Redesigning a minibinder for ribosome-binding factor A

The target is ribosome-binding factor A from Pseudomonadota.

Target sequence: MKRPVKRAFPRARRIEAAIRDSVASMVLKGELKDPRLKQIVISGVEVSRDLQVATIYFIVLGERDQGVLAEQRKALGHAAGYIQRRLAHELELRRAPELRFLVDESFEQGSRIDELLRNL

Starting binder, 72 residues: SEEELRRQILRIAERIRKRYGKPYAEVFLAAMEEMSEEERRKVVKELSKMPSEELGYALPWFIEYVQERRAQ

Co-folded model of the target and the binder:
């Protein structure tokens, strides 16, 4: 499954990149305290045309069990309010978009990469 | 040469920055700093073969690598 093509609107693209970077920073700095979120990678953000909804795509290495993915999605859902407040503040938005979290399923070669890196 | 290796590393970091954003490029660069030269050459060789959209699967490993090294 391919990641959706980015929208053509310049403001939406700037907002998408800003959200992507902000959420990635929150995850990497441990500002989302849930340990289930330490191993996710924010792979992209898609903002609706009216800027009301942001879909945040994430990648998980190695664990593709639907139970693990469901727990990670649940953890992101629990953090959504915090993430929205941080985004509204950091990006100076009047209203942060509603957040949705989807697994990025566009990758099919994770096992080759994982094998290479384990042997370092 | 060492200069060529550094150039390749920066090229990969820019690909990560464009595709996944600045924070992930910074994690990659931090991981490269913690590795030996032999490890860097091996990783760079393999990542240079990959399309940018596949680099995302390597990022969780680099995140863990950096965190483990800095916890010590």
């Amino acid at each position: 499954m391919k990641r959706p093509v980015k929208r053509a609107f310049p403001r939406a693209r700037r907002i998408e990149a800003a959200i992507r970077d902000s959420v990635a920073s929150m995850v990497l700095k441990g500002e989302l305290k849930d340990p289930r979120l330490k191993q996710i990678v924010i792979s992209g953000v898609e903002v609706s045309r009216d800027l009301q909804v942001a879909t945040i795509y994430f990648i998980v290495l190695g664990e593709r069990d639907q139970g693990v993915l469901a727990e990670q999605r649940k953890a992101l859902g629990h953090a959504a309010g915090y993430i929205q407040r941080r985004l509204a503040h950091e990006l100076e938005l009047r209203r942060a978009p509603e957040l949705r979290f989807l697994v990025d399923e566009s990758f099919e070669q994770g096992s080759r990469i994982d094998e290479l890196l384990r042997n370092l | 040469s060492e200069e060529e290796l550094r150039r390749q590393i920066l090229r990969i970091a820019e690909r990560i920055r464009k595709r996944y954003g600045k924070p992930y490029a910074e994690v990659f660069l931090a991981a490269m700093e913690e590795m030996s030269e032999e490890e860097r050459r091996k990783v760079v060789k393999e990542l240079s073969k990959m399309p940018s959209e596949e680099l995302g699967y390597a990022l969780p490993w680099f995140i863990e690598y950096v965190q483990e090294r800095r916890a010590q």

Every structure and binding effect here is computed, and none has been measured.

Problem: In round 1, the mutation is R19Y. Binder R19 hydrogen-bonds to the backbone of target S43 but lies near the like charge of target R3. Does this raise, lower or preserve predicted binding?

Solution: It roughly preserves it. Y19 rests against target R3, and its backbone bonds to target R20. Charge relief may offset the lost S43 bond. The starting design remains the current lead.

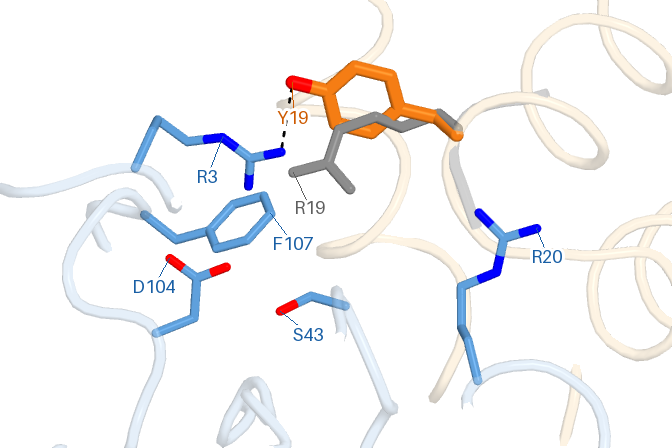
R19Y near target R3, R20 and S43, with the old side chain gray, the new one orange and target residues blue. These views use one predicted model apiece and draw its polar contacts as dashes; some don't hold up in repeat predictions, and the text doesn't count them.

Problem: Binder Y24 lies against target A24, L28, V41 and I42 and bonds to the I42 backbone, while binder L59 touches V41. With Y24R and L59E, should we expect improvement?

Solution: No, expect a steep decline, with no reliable bound structure. Both mutations bring charge to a greasy patch, probably a costly place to bury it.

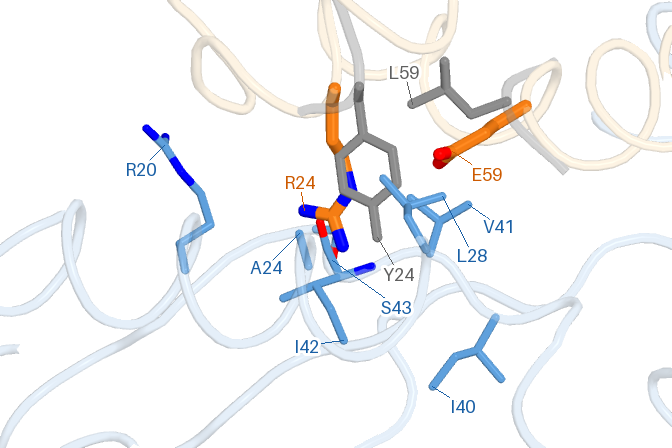
Y24R and L59E overlaid on the earlier design's pose, near target L28, V41 and I42.

Problem: Binder P23 sits against target D21 and A24, and binder L59 against V41. Do P23Y and L59K affect predicted binding?

Solution: They seem to: it weakens sharply, and the binder cannot be placed with confidence. Tyrosine may crowd the target helix, or lysine may suit nonpolar V41 poorly.

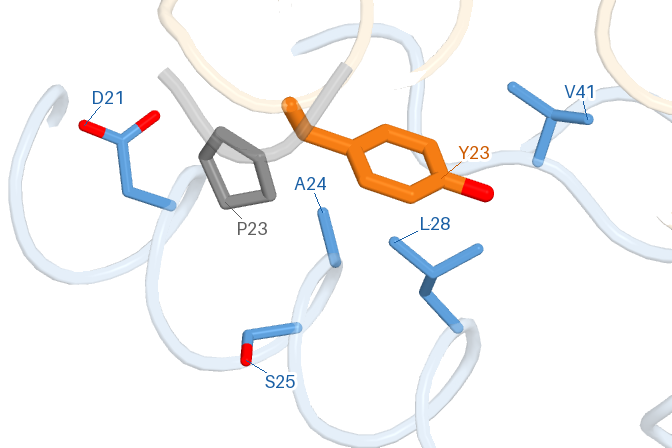
P23Y beside target D21, A24 and S25.

Problem: Next come Y20K, Y57F and F62Y. Binder Y20 touches target S43 and F107, and its backbone bonds to R20. Binder Y57 touches target F107, G110 and I113 and bonds to the F107 backbone; binder F62 has no steady partner. Is this variant predicted to beat the current lead?

Solution: No, it is a step backward, and its placement is uncertain. Losing the ring at 20 or the hydroxyl at 57 could be responsible, but the three mutations cannot be separated.

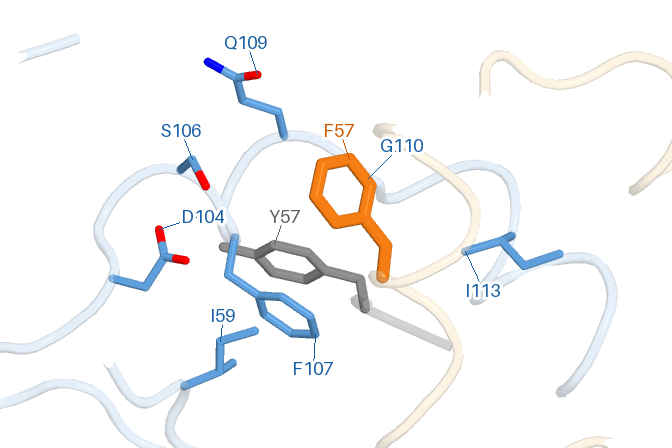
Y57F near target F107, G110 and I113.

Problem: Binder M50, in a loop, leans on target I113. Is M50I likely to improve, impair or maintain binding?

Solution: It likely improves it, and M50I joins the current lead. I50 keeps the I113 contact, and the backbone of binder R19 gains a bond to target R20. A stiffer, branched side chain may settle this nonpolar contact better.

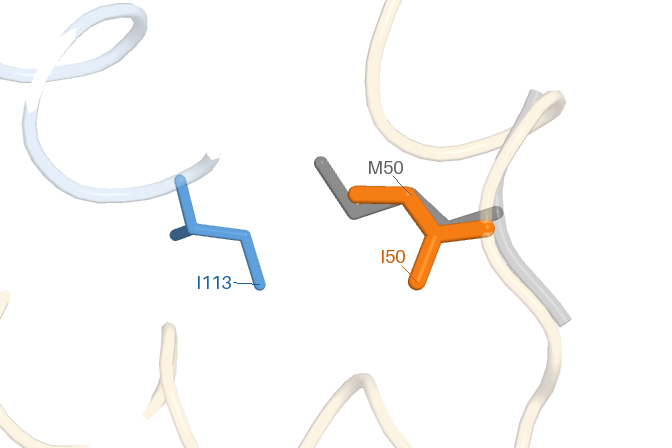
M50I beside target I113.

Problem: Binder R19 bonds to target R20 and the S43 backbone, while binder E39 grazes target L120. Do R19N and E39Y make the binder stickier in the predictions?

Solution: No, it comes out about equally sticky, so neither is kept. N19 loses both bonds, while Y39 meets target L120 and bonds to the L117 backbone. Contacts shift around L120, and gains and losses may cancel.

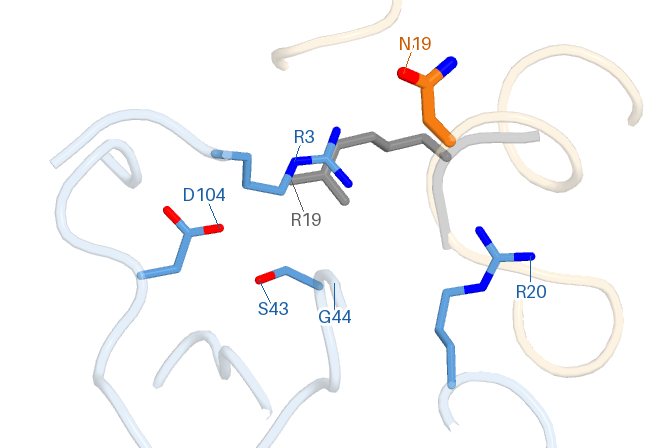
R19N near target R20 and S43.

Problem: Binder E46 and E53 only brush target L116 and F107, respectively, while binder Y57 covers G110 and I113. What do E46K, E53M and Y57D do to predicted binding?

Solution: They lower it greatly, leaving no dependable pose. Y57D is a natural suspect because it replaces a broad ring with a short, charged group beside I113, though the other mutations may contribute.

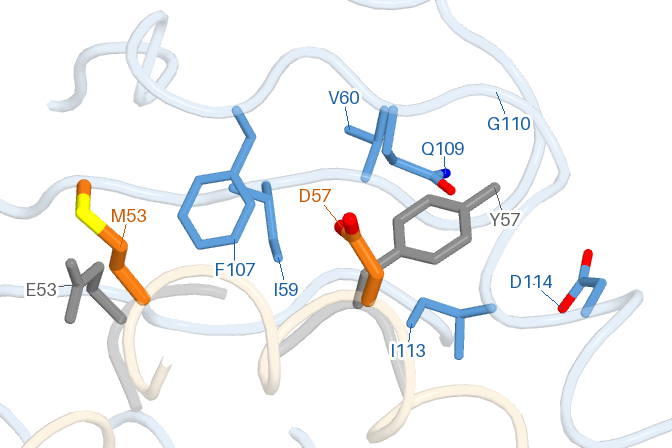
Y57D and E53M near target F107, G110 and I113.

Problem: Binder Y20 touches target S43, binder Y24 fills the patch around L28 and V41, and binder W61 lies on L117 and L120. Should we expect Y20H, Y24M and W61Y to help?

Solution: No, expect a large decline and no convincing complex. Methionine is nonpolar but lacks tyrosine's ring and its hydroxyl for the target I42 backbone, so greasiness alone may not suffice at 24.

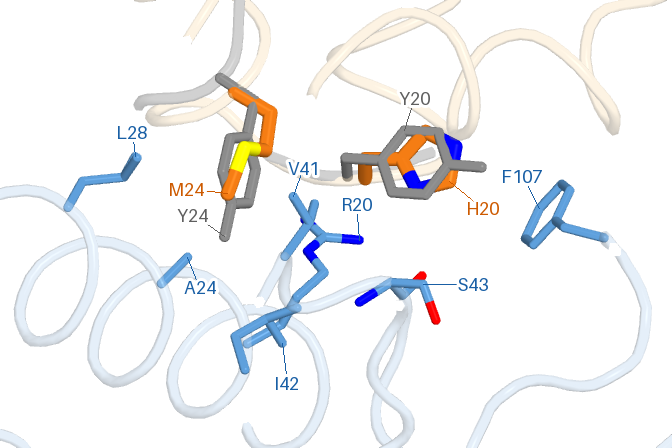
Y24M and Y20H near target L28, V41, I42 and S43.

Problem: Binder A58 skims target I113 and L117, and binder W61 contacts L117 and L120. Do A58S and W61Y change predicted binding?

Solution: They seem to: it improves, and both enter the current lead. Y61 lies against target L117 and R118, while S58 still makes only slight contact. Binder Y57 gains target I59, and binder V43 loses L120. The smaller ring may fit this helix better, which also casts suspicion on the other two mutations in round 8.

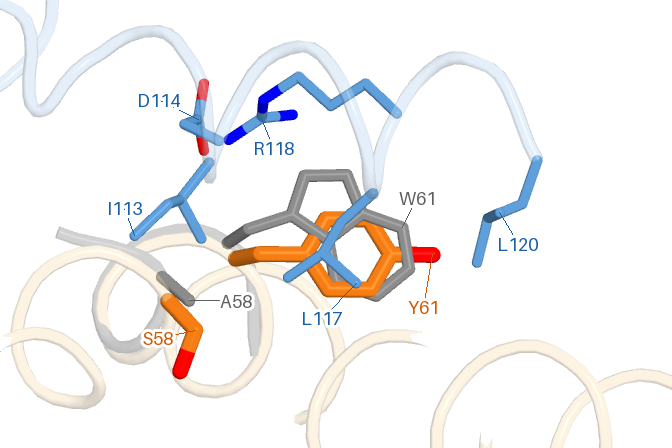
W61Y and A58S near target I113, L117 and R118.

Problem: Binder K42 touches target L120, binder V43 grazes L117 and L120, and binder L59 contacts V41. Are K42P, V43K and L59I together a predicted improvement?

Solution: No, they are a long step backward. K43 bonds to the backbones of target L117 and L120, I59 retains V41, and P42 nearly loses L120. These contacts do not explain the drop; proline may disrupt the binder's third helix.

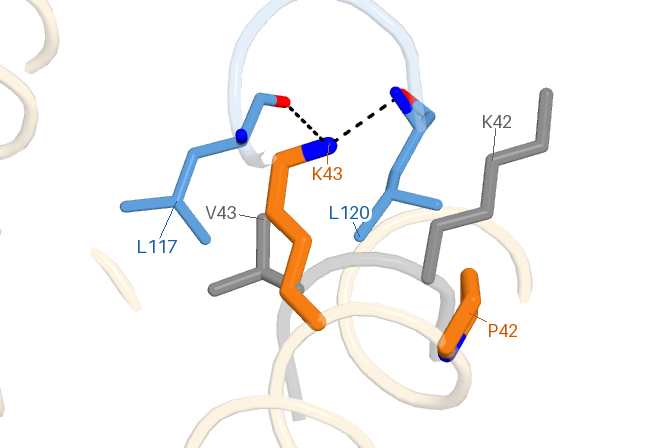
V43K and K42P near target L117 and L120.

Problem: In the current lead, binder R19 bonds to target R20 and the S43 backbone. Is R19Y likely to improve, impair or maintain binding in this setting?

Solution: It likely impairs it. Y19 keeps the R20 bond but loses S43, although binder Y57 gains bonds to the backbones of target D104 and F107. Unlike in round 1, there is no repulsion from target R3 to relieve, which may leave the loss uncompensated.

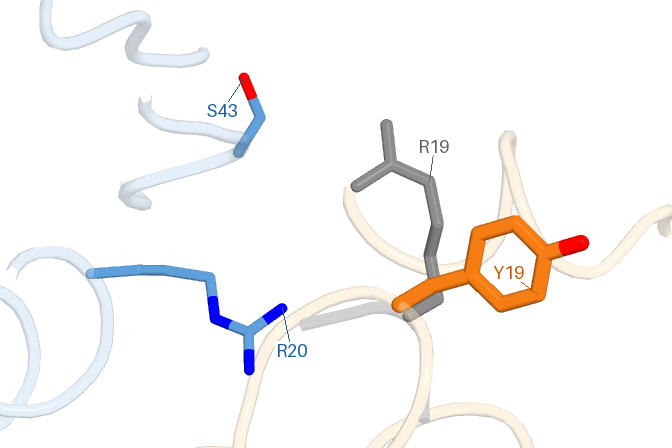
R19Y near target R20 and S43.

Problem: Binder Y24 occupies the patch formed by target A24, L28, V41 and I42, and binder K42 touches L120. Are Y24K and K42A predicted to make the binder stickier?

Solution: No, much less sticky, with no trustworthy pose. Arginine, methionine and lysine at 24 have now all accompanied large declines. That points to a need for tyrosine, although none was tried alone.

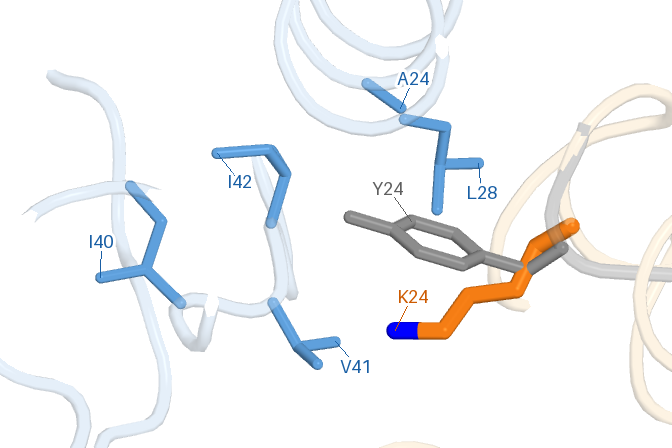
Y24K overlaid on the earlier design's pose, near target A24, L28, V41 and I42.

Problem: Binder K22 brushes target D21, binder P60 touches V41 and L61, and binder F62 touches L117. Do K22E, P60A and F62M raise, lower or preserve predicted binding?

Solution: They raise it, and all three are carried forward. E22 still brushes target D21, A60 keeps L61, and M62 keeps L117. Binder M35 and E39 gain target L120 and binder L47 gains I113, while binder Y57 and L59 shed some contacts. Alanine may regularize the fourth helix and flexible methionine may ease packing, but no single mutation can claim the gain.

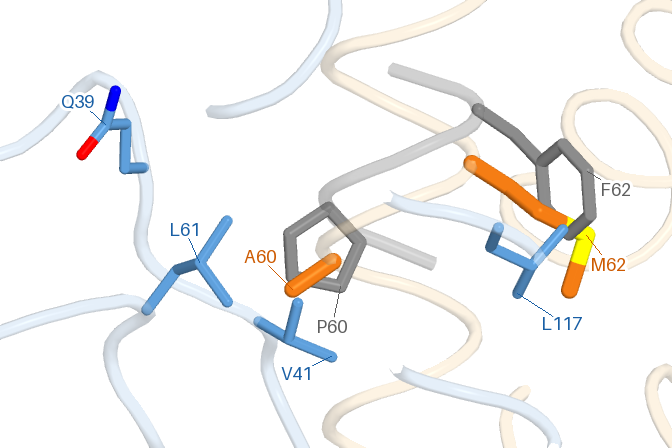
P60A and F62M near target V41, L61 and L117.

Problem: Binder M35 reaches from a loop to target L120. Should we expect M35L to improve the binder?

Solution: No, expect a decline. L35 hardly reaches target L120, and binder Y57 loses target L61, though binder K42 gains L116. Methionine's longer, unbranched chain probably spans the gap better.

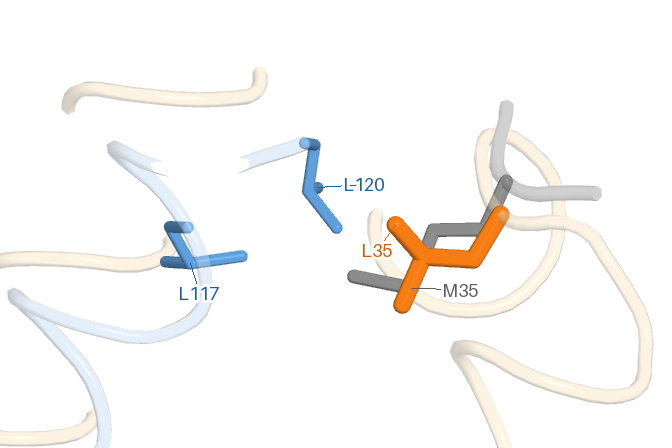
M35L near target L117 and L120.

Problem: Binder E64 hydrogen-bonds to target Q39 and touches L61, while binder Q67 has no steady contact. Do E64Q and Q67R affect predicted binding?

Solution: They appear to: it improves, and the current lead takes both. Q64 only grazes its old partners, but R67 bonds to the backbone of target K38. Arginine's reach may supply the gain, though removing the charge at 64 could also matter.

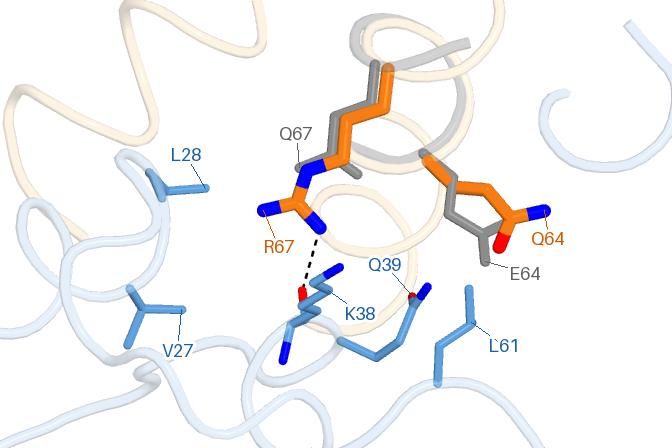
E64Q and Q67R near target K38, Q39 and L61.

Problem: Binder P23 rests on target D21, A24 and S25. Binder L55 brushes target F107, and binder Q64 brushes Q39 and L61. Are P23S, L55D and Q64P predicted to surpass the current lead?

Solution: No, they are a step backward. S23 makes only glancing contacts, D55 has no steady partner, and P64 skims target L61. Bonds come and go elsewhere, and binder I50 loses target I113. Looser packing at 23 or a proline within the fourth helix could explain the decline.

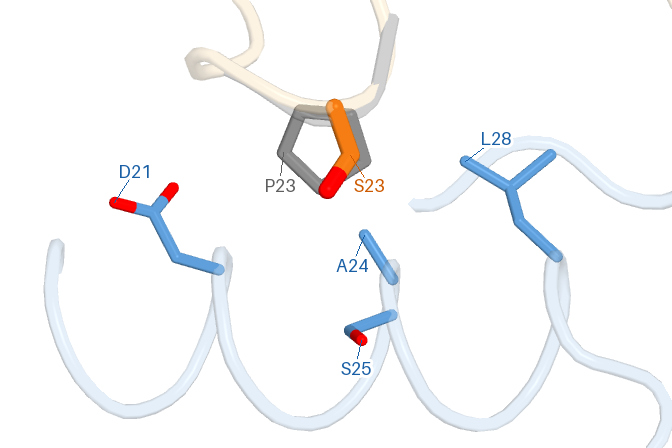
P23S near target D21, A24, S25 and L28.

Problem: Binder G21, in a loop, lightly touches target R20 and D21, while binder Y61 contacts target L61, D114, L117 and R118. What is the likely effect of G21D and Y61W?

Solution: They likely impair binding severely. W61 keeps the same partners, and the new aspartate forms a salt bridge with target R20. However, the backbones of binder K18, R19 and Y20 all lose their bonds to that arginine. Glycine may permit a turn that presents those backbone oxygens, though the bulkier tryptophan could share the blame.

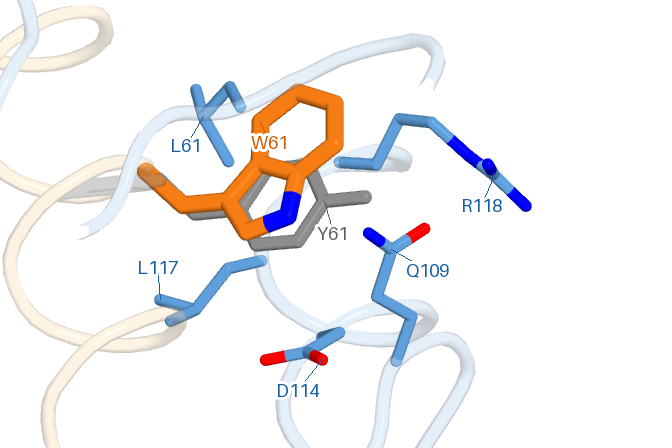
Y61W near target L61, D114, L117 and R118.

Problem: Binder L47 touches target I113, and binder S58 bonds to target D114 through both side chain and backbone. Do L47V and S58A make the modelled binder stickier?

Solution: No, about equally sticky, and the current lead stays. V47 still reaches target I113, while A58 keeps the backbone bond and adds an I113 contact. The serine hydroxyl seems dispensable, hinting that W61Y mattered more in round 9.

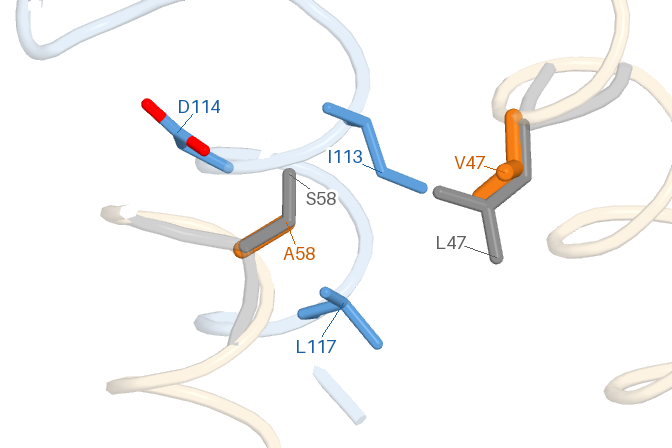
S58A and L47V near target I113, D114 and L117.

Problem: Binder Y20 contacts target R20, S43 and F107, binder P23 contacts D21, A24 and S25, and binder V43 contacts L116 and L117. How do Y20R, P23H and V43Y change predicted binding?

Solution: They lower it sharply, and no reliable pose emerges. The new arginine may be repelled by target R20, and the larger side chains at 23 and 43 may not fit.

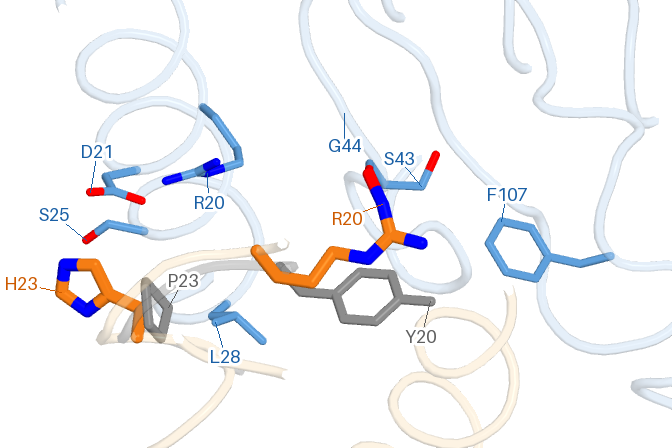
Y20R and P23H near target R20, D21, S25 and F107.

The best design is the lead from round 15, carrying K22E, M50I, A58S, P60A, W61Y, F62M, E64Q and Q67R. It is predicted to bind far better than the starting design, with a confidently modelled interface.

Final sequence: SEEELRRQILRIAERIRKRYGEPYAEVFLAAMEEMSEEERRKVVKELSKIPSEELGYSLAYMIQYVRERRAQ

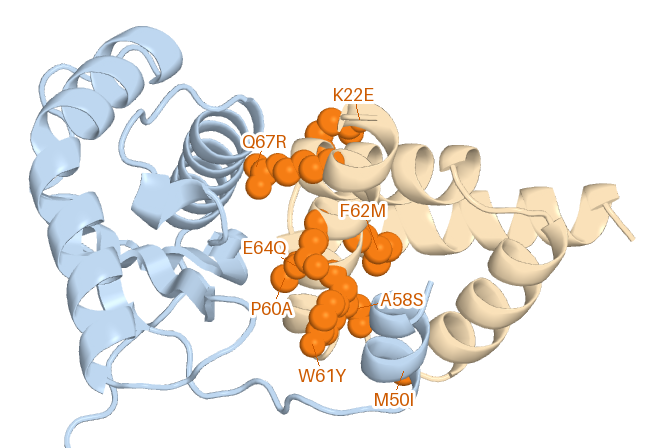
The final complex, with the target pale blue, the binder pale orange and side chains that differ from the start as orange spheres.

So what does this target want? The predictions favor nonpolar cover over two regions. On the patch around target A24, L28, V41 and I42, they favor binder Y24, with its ring and hydrogen bond, supported by compact P23 and nonpolar V27 and I63. Along target I113 to L120, they favor isoleucine at binder 50, a long methionine at 35 and tyrosine at 61, with V43, L47 and M62 alongside. Binder Y20 and Y57 add aromatic contacts with target F107.

The favored polar contacts mostly involve backbone atoms: binder residues 18 to 20 hold target R20, next to G21, while binder R19 and R67 reach the backbones of target S43 and K38. Positions 47 and 58 appear to tolerate small changes. Since many mutations came in groups, the cautions are tentative, but the predictions argue against replacing the tyrosines at 20, 24 and 57, putting charge at 59, adding bulk at 23 or 43, inserting prolines into helices, and trading several backbone hydrogen bonds for one salt bridge.